# Reading the mutations of a nanobody against acylphosphatase

The target, an acylphosphatase from a bony vertebrate: MFGYGLNVFWLLTHFILFPLSQFAMSSKYASVDFEIFGNVQGVCFRMYTEDQAKKLGVNGWVKNTRQGTVIGQVQGPPEKVSEMKHWLRYVGSPSSRIDRAEFTNERDISKLEIRGFGTRY

The starting binder, a nanobody of 121 residues: AVQLQASGGGFVQPGGSLRLSCAASGFTSSIYIMGWFRQAPGKEREFVSSIPSYSGTTNYADSVKGRFTISRDNSKNTVYLQMNSLRAEDTATYYCAKIDYFLGATEEVYWGQGTQVTVSS

A model of the two together, with the target as the first chain:
Amino acid sequence: MFGYGLNVFWLLTHFILFPLSQFAMSSKYASVDFEIFGNVQGVCFRMYTEDQAKKLGVNGWVKNTRQGTVIGQVQGPPEKVSEMKHWLRYVGSPSSRIDRAEFTNERDISKLEIRGFGTRY
Amino acid sequence: AVQLQASGGGFVQPGGSLRLSCAASGFTSSIYIMGWFRQAPGKEREFVSSIPSYSGTTNYADSVKGRFTISRDNSKNTVYLQMNSLRAEDTATYYCAKIDYFLGATEEVYWGQGTQVTVSS
Repeated sequence: MFGYGLNVFWLLTHFILFPLSQFAMSSKYASVDFEIFGNVQGVCFRMYTEDQAKKLGVNGWVKNTRQGTVIGQVQGPPEKVSEMKHWLRYVGSPSSRIDRAEFTNERDISKLEIRGFGTRY
Repeated sequence: AVQLQASGGGFVQPGGSLRLSCAASGFTSSIYIMGWFRQAPGKEREFVSSIPSYSGTTNYADSVKGRFTISRDNSKNTVYLQMNSLRAEDTATYYCAKIDYFLGATEEVYWGQGTQVTVSS
């Protein structure tokens, strides 16, 4: 369900009100770091994260920590990064229990900094 | 202002079906995720299903996969949850939510009023 109210008159009025510098600085991608807490190790979480990232078309990496959490980074089109954050927060692997997700260092980027999506050790 | 109207709850026997609806209005963004959550008495609210405004990539909690289907109707700005093969443990208040991850590290969740689903012999 897309409910955009986009029309020519609206665009012209909003274009005047938004400075040209903001238009010239438009970013194509987003980047976010994550840490996932809960029962998230030993449940194939990293494998499912990699699979989901490939399905969504986002780049990045995922790793287990010694503290029992899962960390990583996601980069891609902002809407796909949003879908990946949602998956990491609410869905996860079938056997996982996600208690909390922390997202940090969220920023707009003009170029992808990471090629592909992979597990780090 | 964001308004979310959930409806379609009721009483049903085990094995039965219900279809929930969530009519949405007042959105200022075209990119968001719509979700269904549920809360049984004495329990924490839990994720059920979600669908992005801009794609058909759906997510489901493991406990409802294969029984529940989320969908959108673009012409009515409405999200549906088709619930089949209902079980007693599906008894809960079901909430529709708009979820936005684009505003930095903190998610913004806008909740509708709930609709009661009761599955009992």

Numbering runs sequentially along each chain and follows no antibody scheme. Every structure and binding effect described here was computed, not measured.

The site centred on a helical stretch of the target, from the acidic E79 and E83, past H86, to the more hydrophobic Y90 and V91. The binder met it with its three variable loops, CDR1, CDR2 and CDR3, and with framework residues including F37 and F47.

## 1. G to A at position 104

The binder's G104, in CDR3, grazed the target's K85 and E106. Changing it to alanine worsened predicted binding, and glycine stayed. A104 kept only the faint touch on E106. The methyl group may have restricted the loop, but such light contacts explain little.

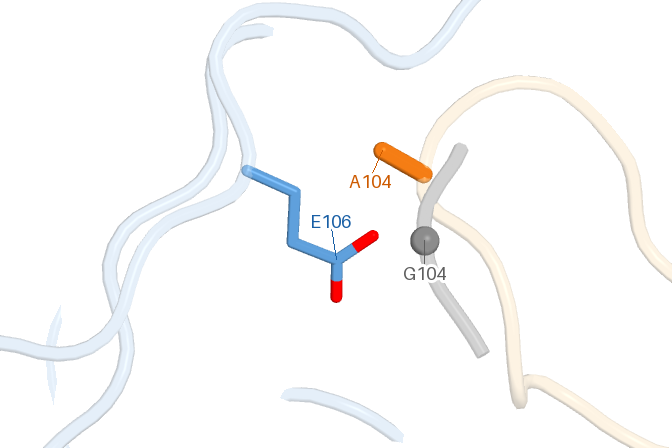
G to A at position 104, with the old side chain in gray, the new one in orange and the target's E106 in blue. In every panel, a dashed line is a polar contact in that particular model; a bond that most other predictions lack is treated as absent in the text.

## 2. Y to V at position 32 and Y to T at position 101

The binder's Y32, in CDR1, had no steady partner, while Y101, in CDR3, lay against the target's S82, K85 and H86 and hydrogen-bonded to H86. Bearing both mutations, the binder was predicted to bind far less strongly, and both were dropped. The mutant could not be placed reliably on the target. Losing the Y101 ring is the likelier cause, though neither mutation was tested alone.

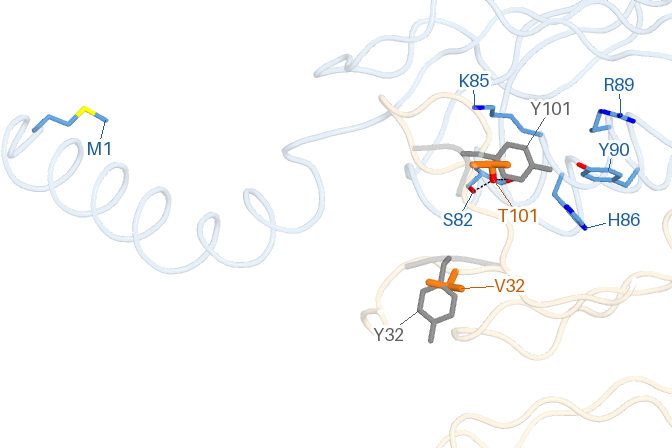
Y to T at position 101 and Y to V at position 32, with target residues including S82, K85 and H86.

## 3. P to F at position 52 and L to R at position 103

The binder's P52, in CDR2, rested on the target's E83, and L103, in CDR3, made no lasting contact. Between this mutant and the best design so far, the better predicted binder was the mutant, so both mutations were carried forward.

F52 spread across the target's S82, E83 and H86, and R103 brushed its M25, E106 and D108. The binder's S55 and T57 also gained hydrogen bonds to E83. Those bonds, or a positive charge near two acids, may have helped, but neither mutation can claim the credit alone.

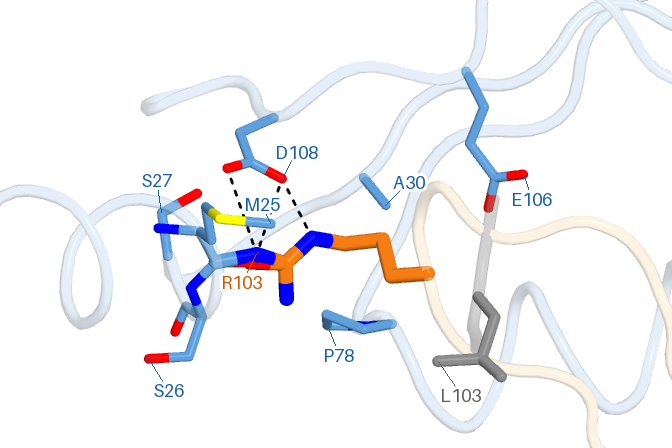
L to R at position 103, with the old binder laid onto the new pose near the target's M25, E106 and D108.

## 4. Y to R at position 54

At this stage the binder's Y54, in CDR2, simply leaned on the target's E79. The computed verdict on arginine was improved binding, and it was kept. R54 preserved the contact and added a salt bridge to E79, so the gain probably came from pairing opposite charges.

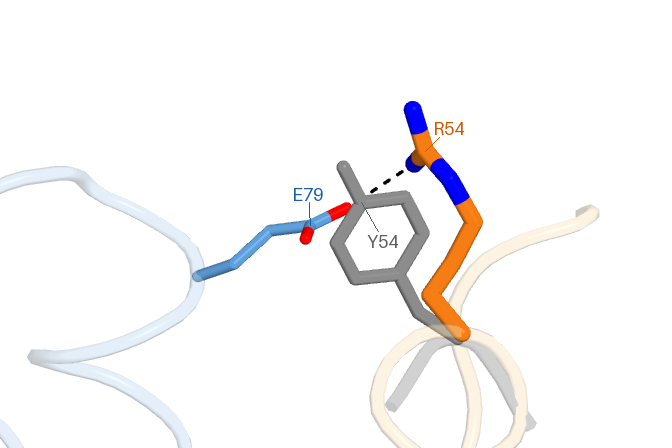
Y to R at position 54, beside the target's E79.

## 5. S to D at position 50

The binder's S50, in CDR2, sat against the target's H86 and hydrogen-bonded to it. Aspartate here worsened predicted binding greatly and was rejected. No trustworthy arrangement of the complex emerged. Plausibly, a spot suited to a small neutral hydroxyl could not take a larger, charged group that is costly to remove from water.

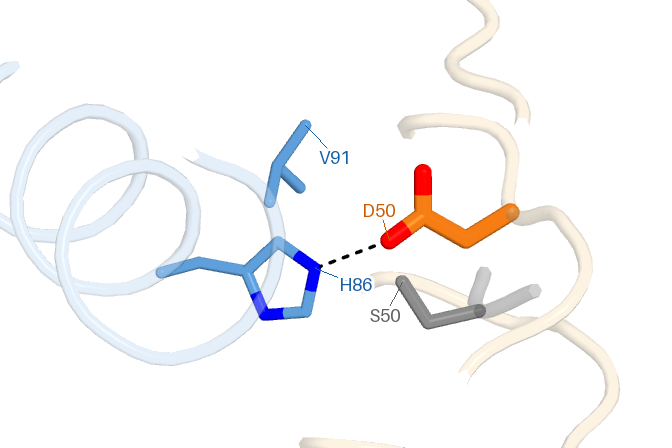
S to D at position 50, with the target's H86 and V91.

## 6. F to I at position 102

The binder's F102, in CDR3, now only skimmed the target's K85 and E106. With isoleucine, the binder was predicted to bind about as strongly, so F102 remained. I102 made the same light contacts, suggesting that the ring mattered little. Elsewhere, the binder's E107 gained a salt bridge to the target's R89, without evident net benefit.

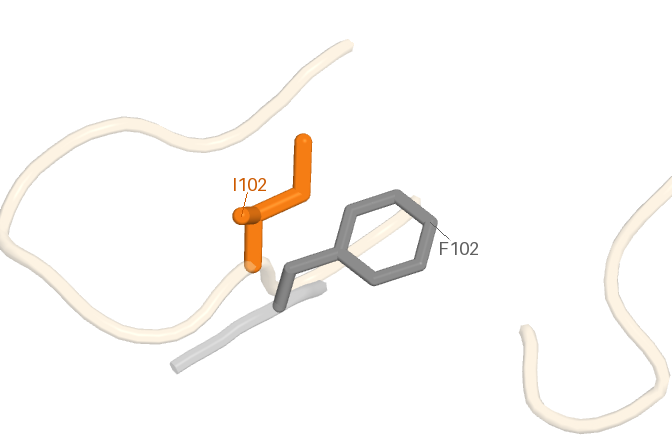
F to I at position 102, with no target residue near enough to be drawn.

## 7. Y to W at position 101

The binder's Y101 pressed against the target's K85 and H86. Of the tryptophan mutant and the best design so far, neither was clearly the better predicted binder, and tyrosine stayed. W101 kept both contacts and also reached the target's R89 and F103. Either aromatic ring apparently served, and wider coverage brought no clear advantage.

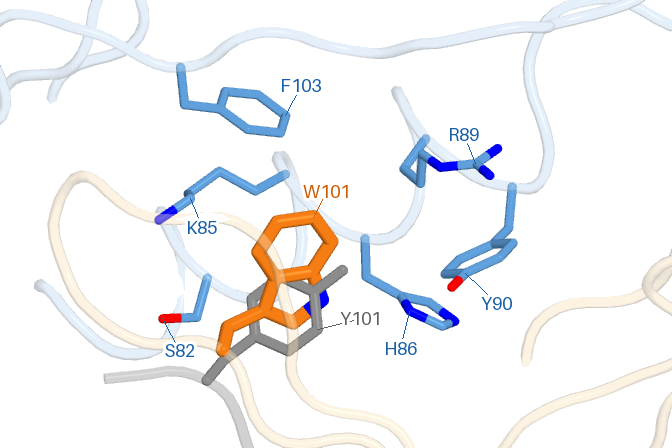
Y to W at position 101, with target residues including K85, H86, R89 and F103.

## 8. G to N at position 104

The backbone of the binder's G104 by now hydrogen-bonded to the target's E106. The verdict on asparagine was essentially unchanged predicted binding, and it was not adopted.

N104 kept that bond, lay against E106 and hydrogen-bonded to the target's backbone at N105 and E106. The binder's R103 met the target's R107, and the binder's E107 again paired with the target's R89. These additions may have been offset by the loss of glycine's flexibility or the cost of burying polar groups.

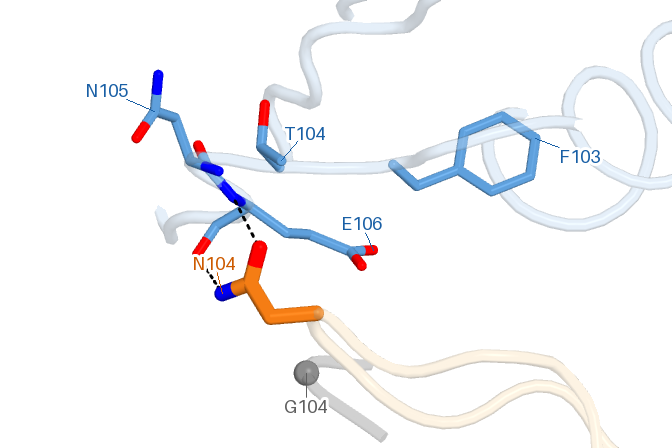
G to N at position 104, with the old binder laid onto the new pose beside the target's F103, T104, N105 and E106.

## 9. F to A at position 52

The binder's F52 covered the target's S82, E83 and H86. Trimming it to alanine improved predicted binding, and this mutant became the best design so far.

A52 touched only E83, and the binder's E107 gained the salt bridge to the target's R89. That bridge had also appeared in mutants with no overall gain, so it is an incomplete explanation. Perhaps the bulky ring had crowded the helix.

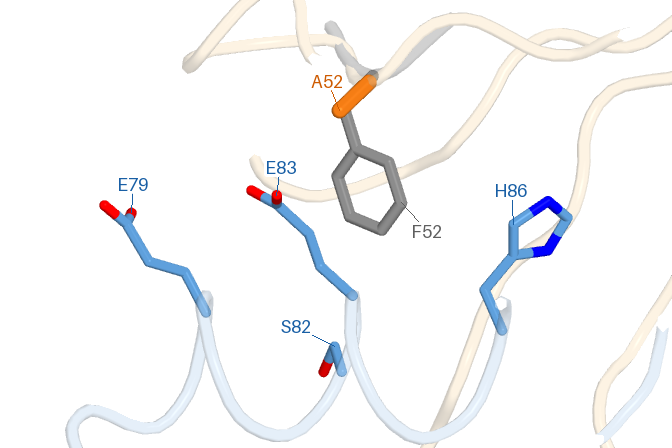
F to A at position 52, with the target's E79, S82, E83 and H86.

## 10. I to L at position 99

The binder's I99, in CDR3, made glancing contact with the target's H86 and Y90. Bearing leucine, the binder had about the same predicted affinity, and I99 was retained. L99 settled more firmly on Y90, but reshaping a hydrophobic side chain of equal size seemed to matter little.

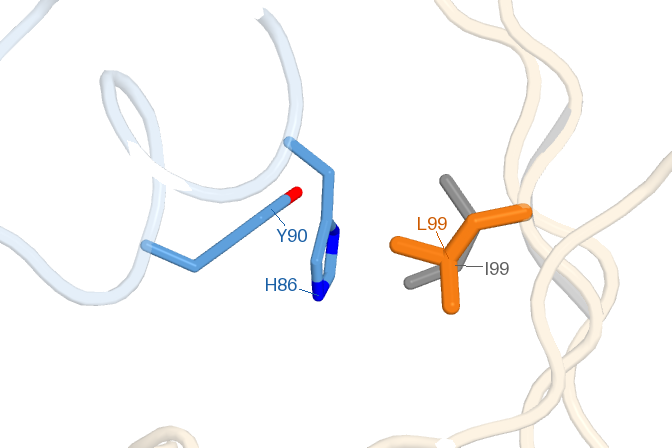
I to L at position 99, near the target's H86 and Y90.

## 11. R to Y at position 54

The binder's R54 lay along the target's E79 and formed a salt bridge with it. Between this return to tyrosine and the best design so far, the prediction favored the latter, so R54 stayed. Y54 still touched E79 but could not pair with its charge, which supports the reading of mutant 4.

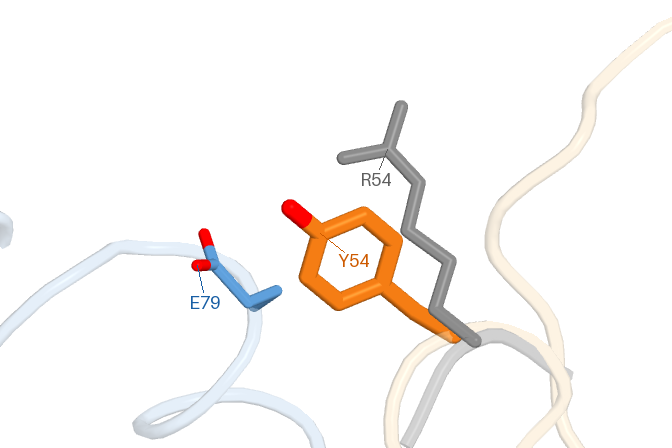
R to Y at position 54, beside the target's E79.

## 12. I to P at position 33 and F to L at position 102

The binder's I33, in CDR1, rested against the target's H86, while F102 grazed the target's K85 and E106. The computed verdict on the pair was sharply reduced binding, and both were discarded. The mutant had no dependable bound position. Since position 102 had tolerated isoleucine, suspicion falls on proline, which constrains the backbone and removes a hydrogen-bond donor, but its effect was not isolated.

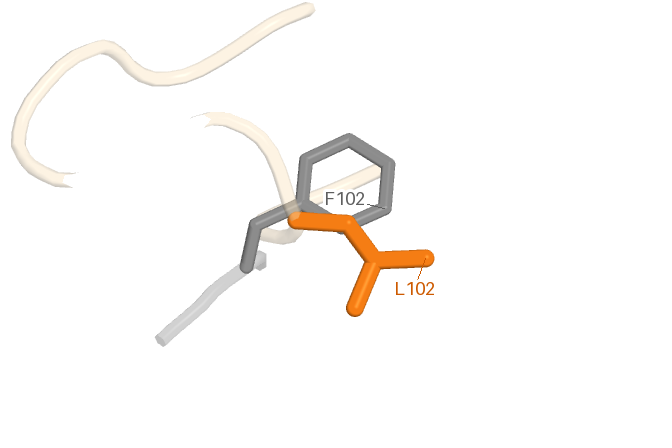
F to L at position 102, with the mutant laid onto the earlier design's pose and no target residue close enough to draw.

## 13. I to H at position 33

The binder's I33 offered a nonpolar surface to the target's H86. Histidine in its place weakened predicted binding and was not kept. H33 touched the target's E83 as well as H86, and the binder's I99 closed onto the target's Y90. Despite these additions, a polar ring probably fitted less well than the branched hydrocarbon.

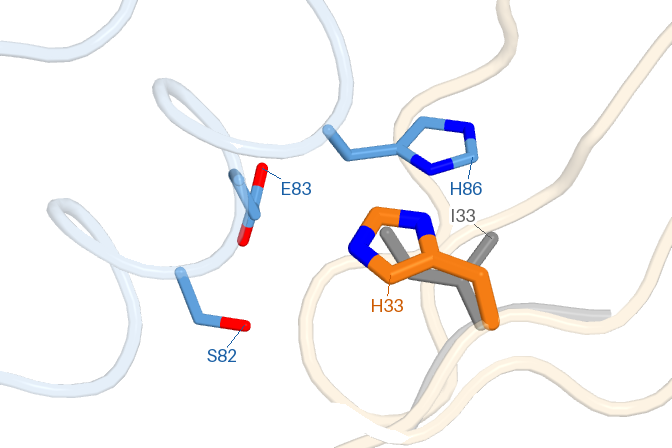
I to H at position 33, with the target's S82, E83 and H86.

## 14. V to Y at position 109

The binder's V109, in CDR3, just reached the target's Y90. Carrying tyrosine, the binder was predicted to bind less strongly, so valine remained. Y109 lay against Y90 and hydrogen-bonded to it, but the binder's E107 lost both its hydrogen bond to Y90 and its salt bridge to the target's R89. The new ring seems to have displaced a more useful partner.

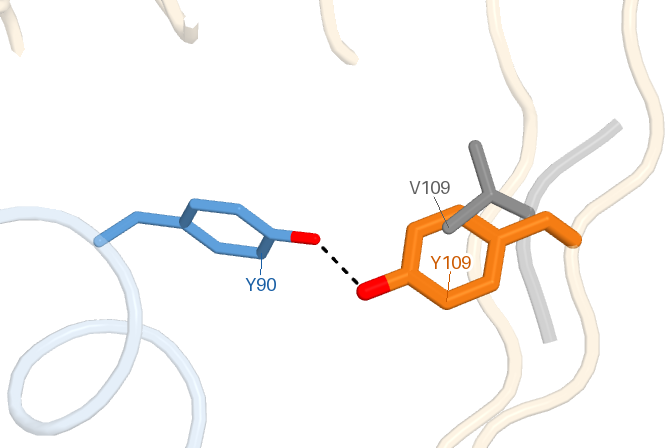
V to Y at position 109, beside the target's Y90.

## 15. N to H at position 59 and E to N at position 107

The binder's N59, in CDR2, touched the target's V91. Its E107, in CDR3, formed a salt bridge with the target's R89 and lay hydrogen-bonded against Y90. Of the two designs, the better predicted binder was the best design so far, and neither mutation was kept.

H59 still touched V91, but N107 traded its partners for the target's F103, and the binder's D62 lost contact with the target's P94. Removing the glutamate is the likelier cause, although H59 may have contributed.

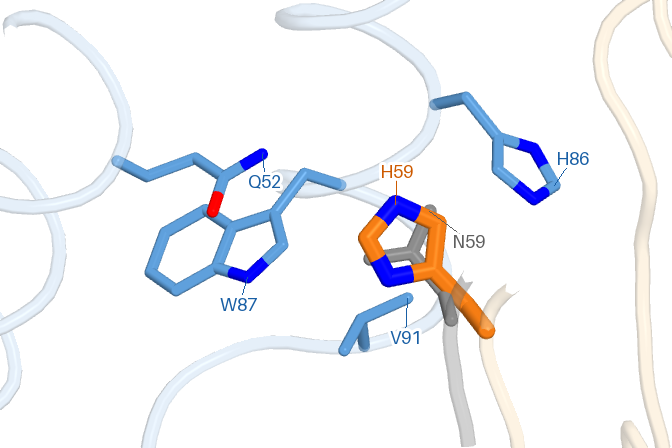
N to H at position 59, with the target's Q52, H86, W87 and V91.

## 16. T to V at position 57

The binder's T57, in CDR2, hydrogen-bonded to the target's E83. The verdict on valine was little change in predicted binding, and threonine stayed. Lacking a hydroxyl, V57 gave up the bond and met the target's L56 instead. A hydrophobic contact may have roughly compensated for a polar one.

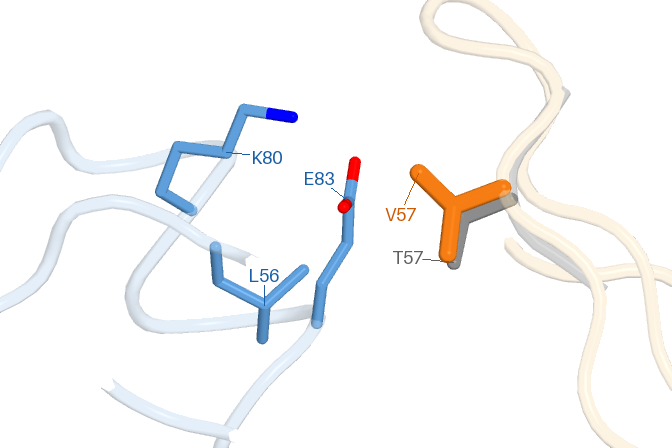
T to V at position 57, with the target's L56, K80 and E83.

## 17. I to K at position 31 and A to G at position 105

The binder's I31, in CDR1, leaned on the target's E79, and A105, in CDR3, had no consistent contact. Together the mutations left predicted binding about the same and were set aside. K31 touched E79 without forming a salt bridge, and G105 brushed the target's K85. Merely placing a positive charge near an acid was apparently not enough, though opposing effects could have cancelled.

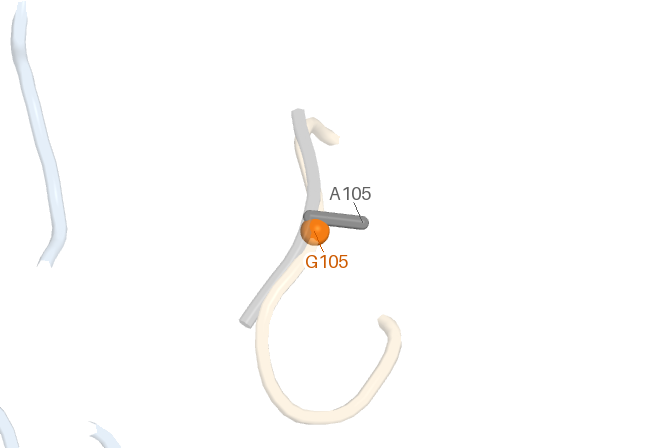
A to G at position 105, with no target residue near enough to be drawn.

## 18. I to L at position 31

The binder's I31, resting on the target's E79, was this time changed alone. With leucine, the binder was expected to bind with similar strength, and isoleucine was retained. L31 made the same contact, suggesting that exact side-chain shape was unimportant here.

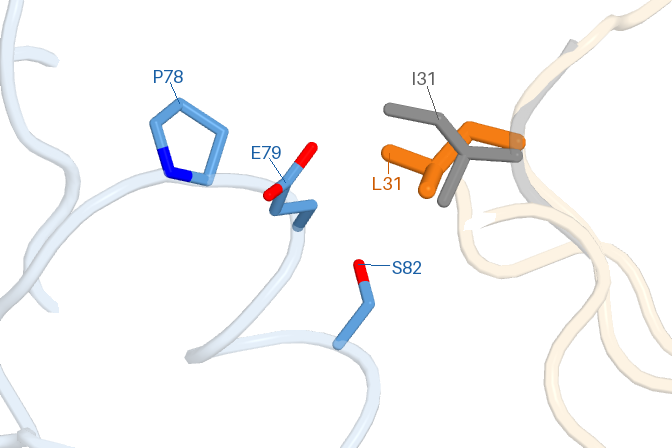
I to L at position 31, with the target's P78, E79 and S82.

## The best design and what the target wants

The best design overall was mutant 9: AVQLQASGGGFVQPGGSLRLSCAASGFTSSIYIMGWFRQAPGKEREFVSSIASRSGTTNYADSVKGRFTISRDNSKNTVYLQMNSLRAEDTATYYCAKIDYFRGATEEVYWGQGTQVTVSS

It differed from the start by P to A at position 52, Y to R at position 54 and L to R at position 103. Its predicted binding was far better, and its interface was modelled with confidence.

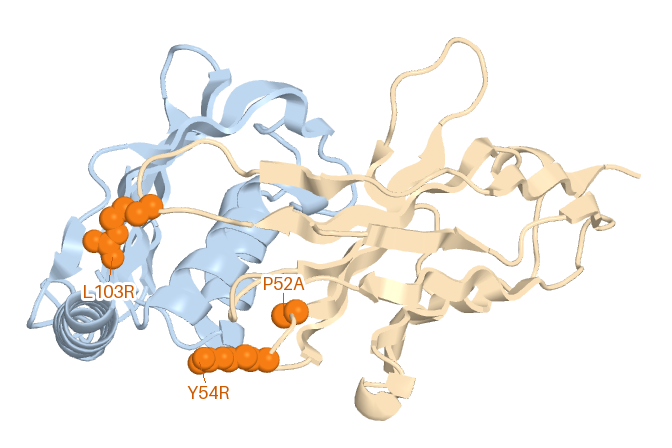
The whole final complex, with the target in pale blue, the binder in pale orange and the side chains that differ from the start as orange spheres.

The predictions favor a binder that surrounds the target's H86 with a hydrophobic side chain at position 33, a small neutral hydrogen-bonding one at 50 and an aromatic ring at 101. Nearby, the binder's F37 and F47 covered the target's Y90, though neither was varied. Glutamate at binder position 107 appears worth preserving for its bonds to the target's R89 and Y90.

The predictions also favor well-placed partners for the target's acids. The clearest case, tested in both directions, is arginine at binder position 54 facing E79. The binder's R103 ultimately formed a salt bridge with the target's D108, although its contribution was never isolated. Opposite the target's E83, alanine suited binder position 52 better than phenylalanine, while S55 and T57 supplied hydrogen bonds, the latter replaceable.

On the binder, the predictions argue against aspartate at 50, histidine at 33, alanine at 104 and tyrosine at 109. Less certainly, because they came in pairs with other mutations, they disfavor proline at 33, threonine at 101 and asparagine at 107. Extra contacts alone often brought no predicted gain, so a new contact should be weighed against what it displaces.